Substitutions in a minibinder against a fungal caspase-domain protein

The target is a peptidase C14 caspase domain-containing protein from Agaricomycetes incertae sedis.

Target sequence: MNIRGLEWGRGLEAFQHPQFMFSKCTGKKKALCIGINYTGQKNALHGCINDAKGVRKFLIDYYHYDPKRIVLLTDDARDPHDLPTKANILGAMRWLVRGARTHDALFLHYSGHGGQTRDRDGDEVDGYDEMIFPLDYNRAGTIIDDVIHDTVIKPLPPGCRLTAVFDVRSRLTMLINN

Starting binder sequence: MSRPPIVELIPDSDDSDDFPITIFGLELDDSPEAAEENRRLIRLAIRLAPEALSPDDFREAGFIVRLRRRRR

Predicted starting complex, target first:
């Protein structure tokens, strides 16, 4: 008996998948949209702010997200709490997952620089951790993949749907000083 | 454009086929020429997540599928 038949051919296992596909946003819908052009900085980008605003509009128009349940962080914001600094991004990520329940539909969009750091997992396993670059990365540092996972993935209950889009426009490399 | 887009599917547990968490890693060209194709790819990613029934749905759309497990 091949392992495929035992794991995939079991009729009861098919019903476990309907709960995932069954998540039709019957719970709360929350979103976090981040767009950073780094205007006035050396490695400025174009279009990231507009893309984040476009994603926000798309979620409202097509998926009927409540605008009051969407946090938008862009570097053209007038309110300092809406600037995509490291602190504000991490705080908004915690807001996104706070109180999340099964059948909630959470959405995360990031448009900006992506990158890698040299040290991945202890010894020199010649690899890199992925990371994103807050508006103030030069002073406050980046947000590495492990921190993102601990912040928005690990706290989620079973059956809480998270869709995340990391829209990396240009990659930067950061070296870790020892 | 030159790099196929990646989607990471995160199961509810190490032994589960359920993946309520979907992460699209899009490395998009920042040139003005690529702007419309970038928007198409973003909108495709947003549409697929609520509609997808299996990992093959993403592969058919042109994504490289990667299974990833939650950290404890």
């Amino acid at each position: 008996m091949n392992i495929r038949g035992l794991e995939w051919g079991r009729g009861l296992e098919a019903f476990q998948h309907p709960q995932f596909m069954f998540s039709k946003c019957t719970g709360k819908k929350k979103a976090l949209c981040i767009g950073i052009n780094y205007t006035g900085q050396k490695n400025a980008l174009h279009g990231c702010i507009n893309d984040a605003k476009g994603v926000r509009k798309f979620l409202i128009d097509y998926y009927h997200y409540d605008p009051k349940r969407i946090v938008l962080l862009t570097d053209d914001a007038r309110d300092p709490h809406d600037l995509p600094t490291k602190a504000n991004i991490l705080g908004a990520m915690r807001w996104l997952v706070r109180g999340a329940r099964t059948h909630d539909a959470l959405f995360l969009h990031y448009s900006g620089h992506g990158g890698q750091t040299r040290d991945r997992d202890g010894d020199e396993v010649d690899g890199y951790d992925e990371m994103i670059f807050p508006l103030d990365y030069n002073r406050a540092g980046t947000i590495i993949d492990d921190v993102i996972h601990d912040t928005v993935i690990k706290p989620l209950p079973p059956g809480c749907r998270l869709t995340a889009v990391f829209d990396v426009r240009s990659r930067l490399t950061m070296l870790i000083n020892n | 454009m030159s790099r196929p887009p990646i989607v990471e599917l995160i199961p509810d547990s190490d032994d589960s086929d359920d993946f309520p968490i979907t992460i699209f890693g899009l490395e998009l060209d920042d040139s003005p020429e690529a702007a419309e194709e970038n928007r198409r790819l973003i909108r495709l990613a947003i549409r697929l997540a609520p509609e997808a029934l299996s990992p093959d749905d993403f592969r058919e759309a042109g994504f490289i599928v990667r299974l990833r497990r939650r950290r404890r």

All structures and outcomes described here are computed predictions, and none has been measured in an experiment.

Trial 1 makes R3M, F24M and I46F in the starting design, the first incumbent. Binder Arg3 lies near the like charge of target Arg171. Phe24, on the binder's second strand, pairs its backbone with the target's and rests on target Thr163 and Val165, while Ile46, on its first helix, meets target Val55, Phe58, Tyr63 and Phe107. The variant is predicted to bind far more weakly, and it cannot be placed reliably on the target. Reshaping the hydrophobic contacts probably outweighs any relief of charge repulsion, though the substitutions cannot be judged separately.

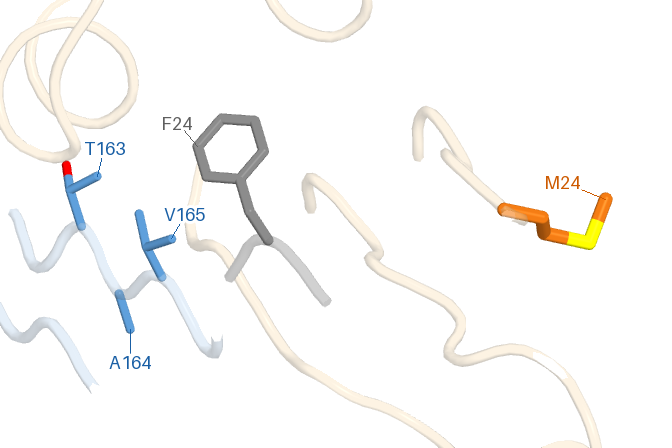
F24M beside target Thr163, Ala164 and Val165, with the old side chain in gray, the new one in orange and target residues in blue. Each close-up shows one of several predicted models, with close polar atoms joined by dashes; the text follows the consensus of the predictions, so the two can differ.

Trial 2 tests L26K. Binder Leu26, on the same strand, lies against target Val165 and forms backbone hydrogen bonds with target Phe166 and Val168. This substitution is expected to reduce affinity sharply. Lys26 only grazes those backbone partners, and the binder shifts, pulling Ile42 off target Asp167 and Ala49 off target Thr163. A charged side chain on this nonpolar patch probably disrupts the strand pairing.

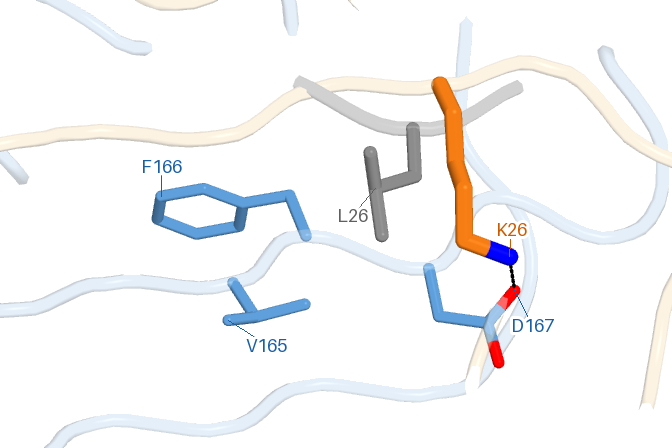
L26K with target Val165, Phe166 and Asp167.

Trial 3 combines D12Y, F24G and L53F. Binder Asp12 touches target Pro158, Phe24 covers target Thr163 and Val165, and Leu53 has no lasting contact. The combination is predicted to impair binding severely, and no dependable complex emerges. Glycine removes the aromatic ring and tends to destabilize strands, making F24G a plausible but unproven cause.

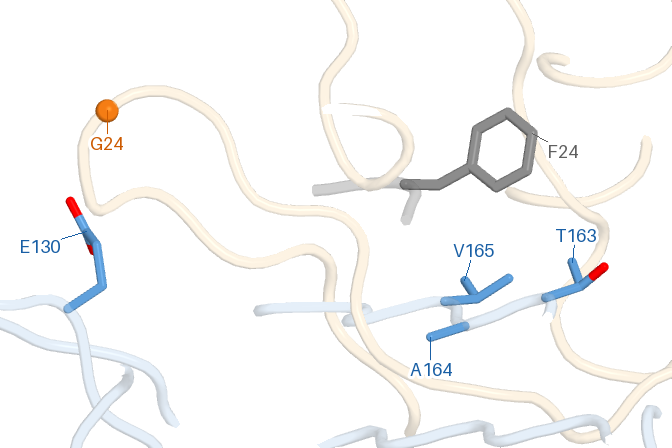
F24G with target Thr163, Ala164 and Val165.

Trial 4 makes R68E on the binder's third strand, where Arg68 holds no persistent contact with the target. The charge reversal is expected to hurt greatly, and the binder's position becomes uncertain. Lost contacts do not explain this, although repulsion from nearby target Asp145 is conceivable.

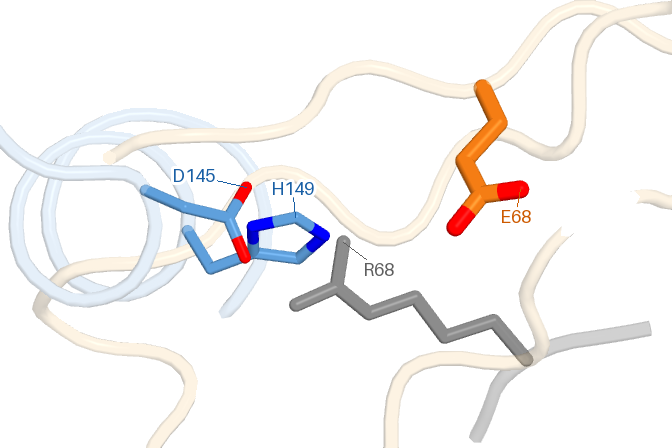
R68E with target Asp145 and His149.

Trial 5 introduces D17M in a binder loop, where Asp17 has no regular partner on the target. Much weaker binding is predicted, with no well-defined arrangement of the chains. The contacts offer no explanation.

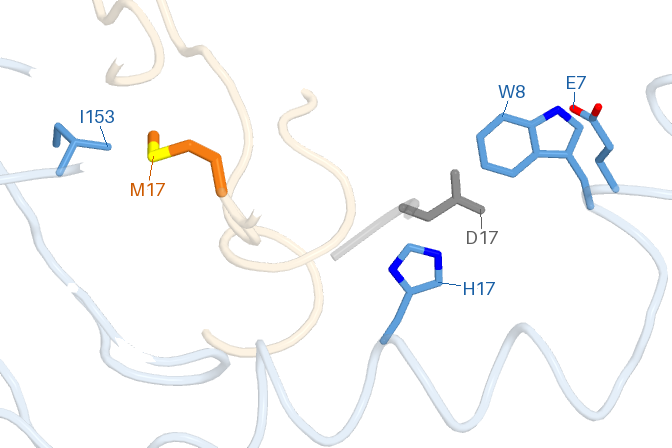
D17M with target Glu7, Trp8, His17 and Ile153.

Trial 6 tests D30N. Binder Asp30, in the loop after the second strand, forms a salt bridge with target Arg169. The substitution is expected to reduce affinity greatly, and the binder has no reliable placement. Asparagine keeps roughly the shape of aspartate but lacks its charge, which suggests that the attraction to Arg169 matters.

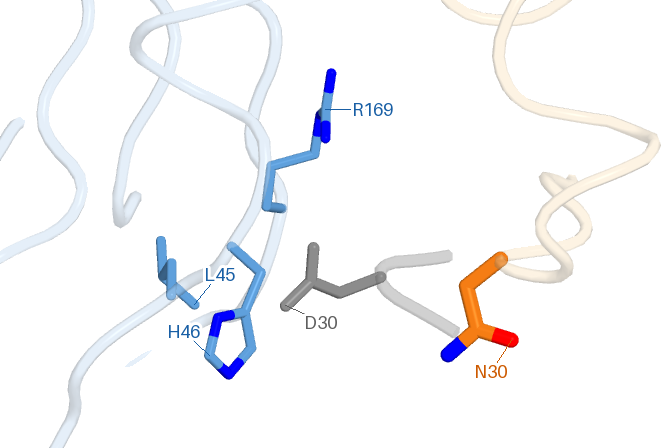
D30N with target Leu45, His46 and Arg169.

Trial 7 brings together I23T, E27D and D30N. Binder Ile23 sits against target Ala164 and Phe166, while Glu27 and Asp30 form salt bridges with target Arg171 and Arg169, respectively. The set is predicted to impair binding heavily, leaving the new contacts unresolved. D30N alone already does comparable harm, so the cost of a polar residue at 23 or a shorter acid at 27 remains unknown.

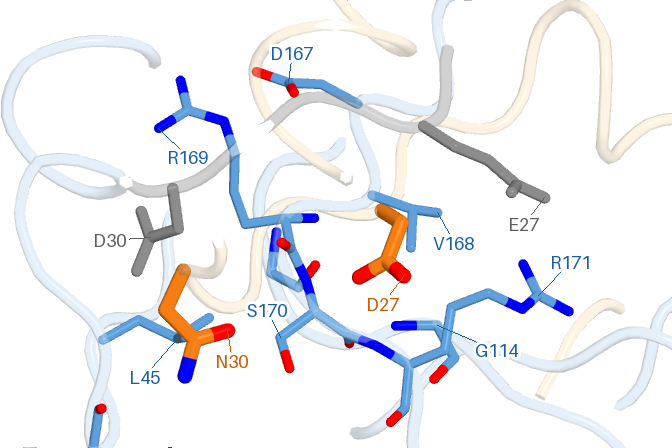
E27D and D30N with target residues including Leu45, Arg169 and Arg171.

Trial 8 makes L28V. Binder Leu28 shares a backbone hydrogen bond with target Val168. The variant is predicted to bind much more weakly, and its docking is unsettled. Valine could make the same bond, so that contact does not explain the result. Its shorter, beta-branched side chain may fit this end of the strand poorly.

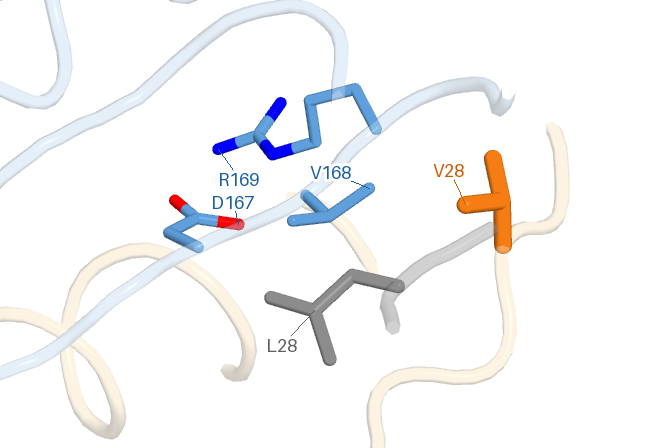
L28V with target Asp167, Val168 and Arg169.

Trial 9 applies F24A, D30S and R39N. Binder Phe24 rests on target Thr163 and Val165, Asp30 pairs with target Arg169, and Arg39 brushes target Asp51. Together they are expected to hurt badly, and no trustworthy interface is modelled. Losing both the ring and the salt bridge is a likely reason, in keeping with earlier trials at these positions.

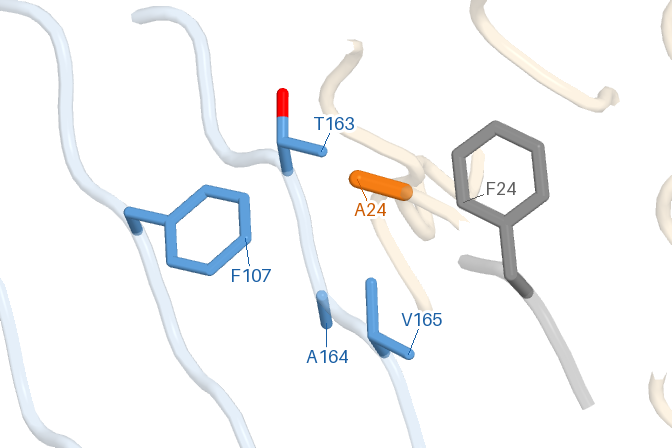
F24A with target Phe107, Thr163, Ala164 and Val165.

Trial 10 combines G25D, E27K and A52L. Binder Gly25 lightly touches target Phe166, Glu27 pairs with target Arg171, and Ala52 has no consistent contact. These substitutions are expected to reduce affinity steeply, and the bound geometry is unclear. Lys27 would face a like charge, and Asp25 would bring an acid close to a nonpolar residue. Either could contribute.

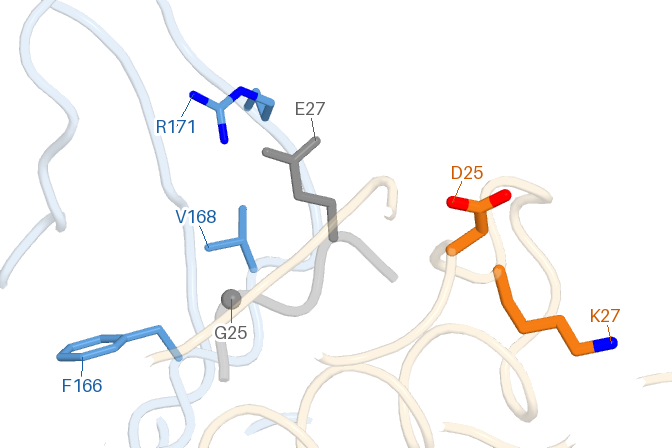
E27K and G25D with target Phe166, Val168 and Arg171.

Trial 11 makes I23F, L28M and A49F. Binder Ile23 contacts target Ala164 and Phe166, and Leu28 pairs with the backbone of target Val168. Binder Ala49 touches target Thr163, and its backbone hydrogen-bonds to target Arg161. The variant is predicted to bind far more weakly. Phe23 additionally reaches target Ile148, His149, Ile153 and Leu162, Met28 keeps the backbone bond, and Phe49 trades its old partners for target Met21. The whole binder moves, perhaps to accommodate the larger rings, so added contacts need not mean a better fit.

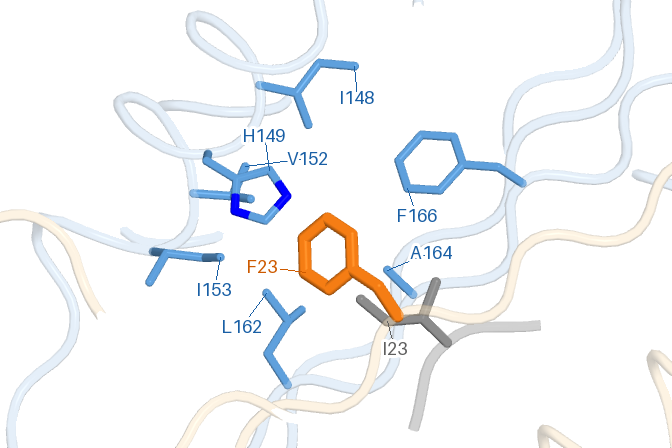
I23F with target residues including Ile148, His149, Ile153 and Phe166.

Trial 12 tests P50I in the binder's first helix, where Pro50 makes only glancing contact with target Tyr63 and Arg161. This substitution is expected to enhance affinity, and the variant becomes the incumbent. Ile50 now packs against Tyr63. As the binder shifts, Asp30 gains hydrogen bonds to target His46 and the backbone of target Gly47, while Ile42 leaves target Asp167. Isoleucine probably covers the tyrosine ring better, and removing proline may also relax the helix.

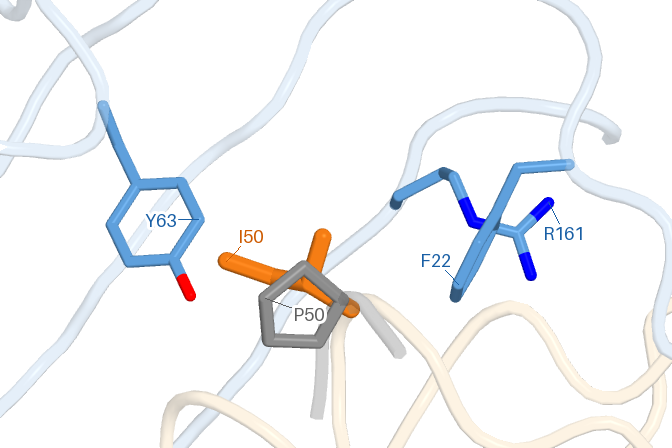
P50I with target Phe22, Tyr63 and Arg161.

Trial 13 adds R43W, I46V and D57F to the incumbent carrying P50I. Binder Arg43 leans on target Phe58, Ile46 meets target Val55, Phe58 and Phe107, and Asp57 has no stable contact. The additions are predicted to impair binding greatly, and no convincing complex results. Valine may underfill the hydrophobic patch, or tryptophan may crowd it, but neither is tested alone.

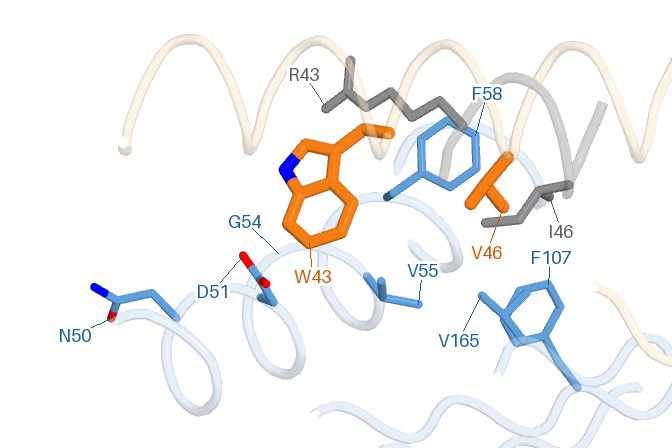
I46V and R43W with target residues including Val55, Phe58 and Phe107.

Trial 14 makes P20Y, A49W and S54I in the same incumbent. Binder Pro20 lies against target Arg161 and pairs with the backbone of target Leu162, Ala49 touches target Thr163, and Ser54 has no lasting partner. The set is expected to hurt severely, and the new contacts cannot be assigned. As in trial 11, a large ring at 49 may lack room, although losing the rigidity of Pro20 could also matter.

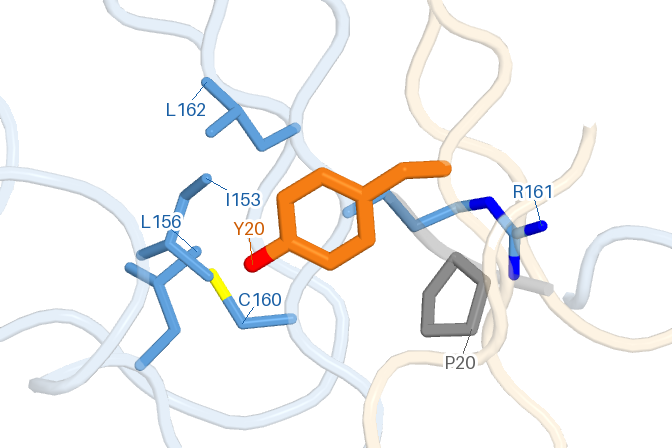
P20Y with target Ile153, Leu156, Cys160, Arg161 and Leu162.

Trial 15 combines T22V, A49G and R69P. Binder Thr22 makes backbone hydrogen bonds with target Leu162 and Ala164, Ala49 touches target Thr163, and Arg69 has no persistent contact. The variant is predicted to bind more tightly and replaces the incumbent. Val22 keeps the backbone bonds and adds packing against target Met21, the backbone of Gly49 hydrogen-bonds to target Arg161 and Thr163, and Pro69 still lacks a partner. Elsewhere, binder Asp18 meets target Phe22, Phe19 pairs with the backbone of target Phe20, and the Ile50 backbone bonds to target Arg161. Valine plausibly offers methionine a more hydrophobic surface, and glycine may let the helix approach more closely, but the credit cannot be divided.

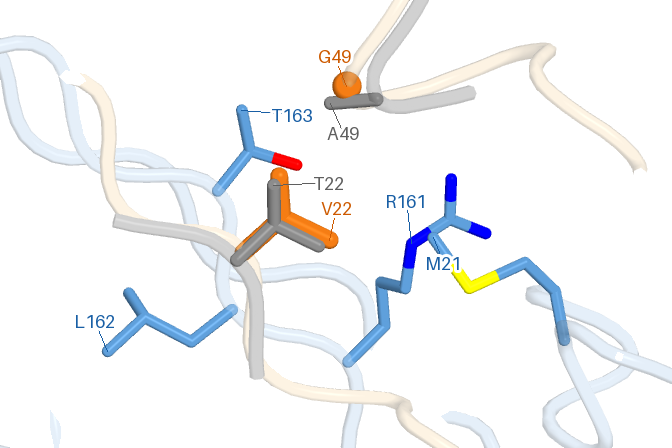
T22V and A49G with target Met21, Arg161, Leu162 and Thr163.

The best design overall carries T22V, A49G, P50I and R69P. It is predicted to bind more tightly than the starting design, and its interface is modelled with confidence.

Final binder sequence: MSRPPIVELIPDSDDSDDFPIVIFGLELDDSPEAAEENRRLIRLAIRLGIEALSPDDFREAGFIVRLRPRRR

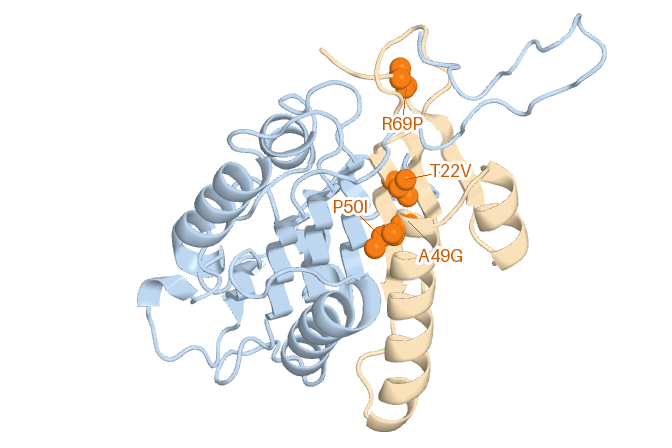
The final complex, with the target in pale blue, the binder in pale orange and side chains that differ from the start as orange spheres.

The predictions favor a binder that pairs its backbone along target Leu162 to Val168, with hydrophobic side chains at binder Ile21, Val22, Ile23, Phe24, Leu26 and Leu28. They also favor acids at binder positions 27 and 30, facing target Arg171 and Arg169. The evidence is most direct for Leu26, Leu28 and Asp30, each tested alone. On the binder's helix, the preferred arrangement has Ile46 against target Val55, Phe58 and Phe107, a very small residue at 49, and isoleucine at 50 against target Tyr63.

The predictions disfavor lysine at binder position 26, valine at 28 and loss of the charge at 30. They also favor keeping binder Asp17 and Arg68, for reasons the contacts do not reveal. Replacing Phe24 or Ile46, altering Glu27, or placing an aromatic ring at 49 also appears unfavorable, though that evidence comes only from combined substitutions.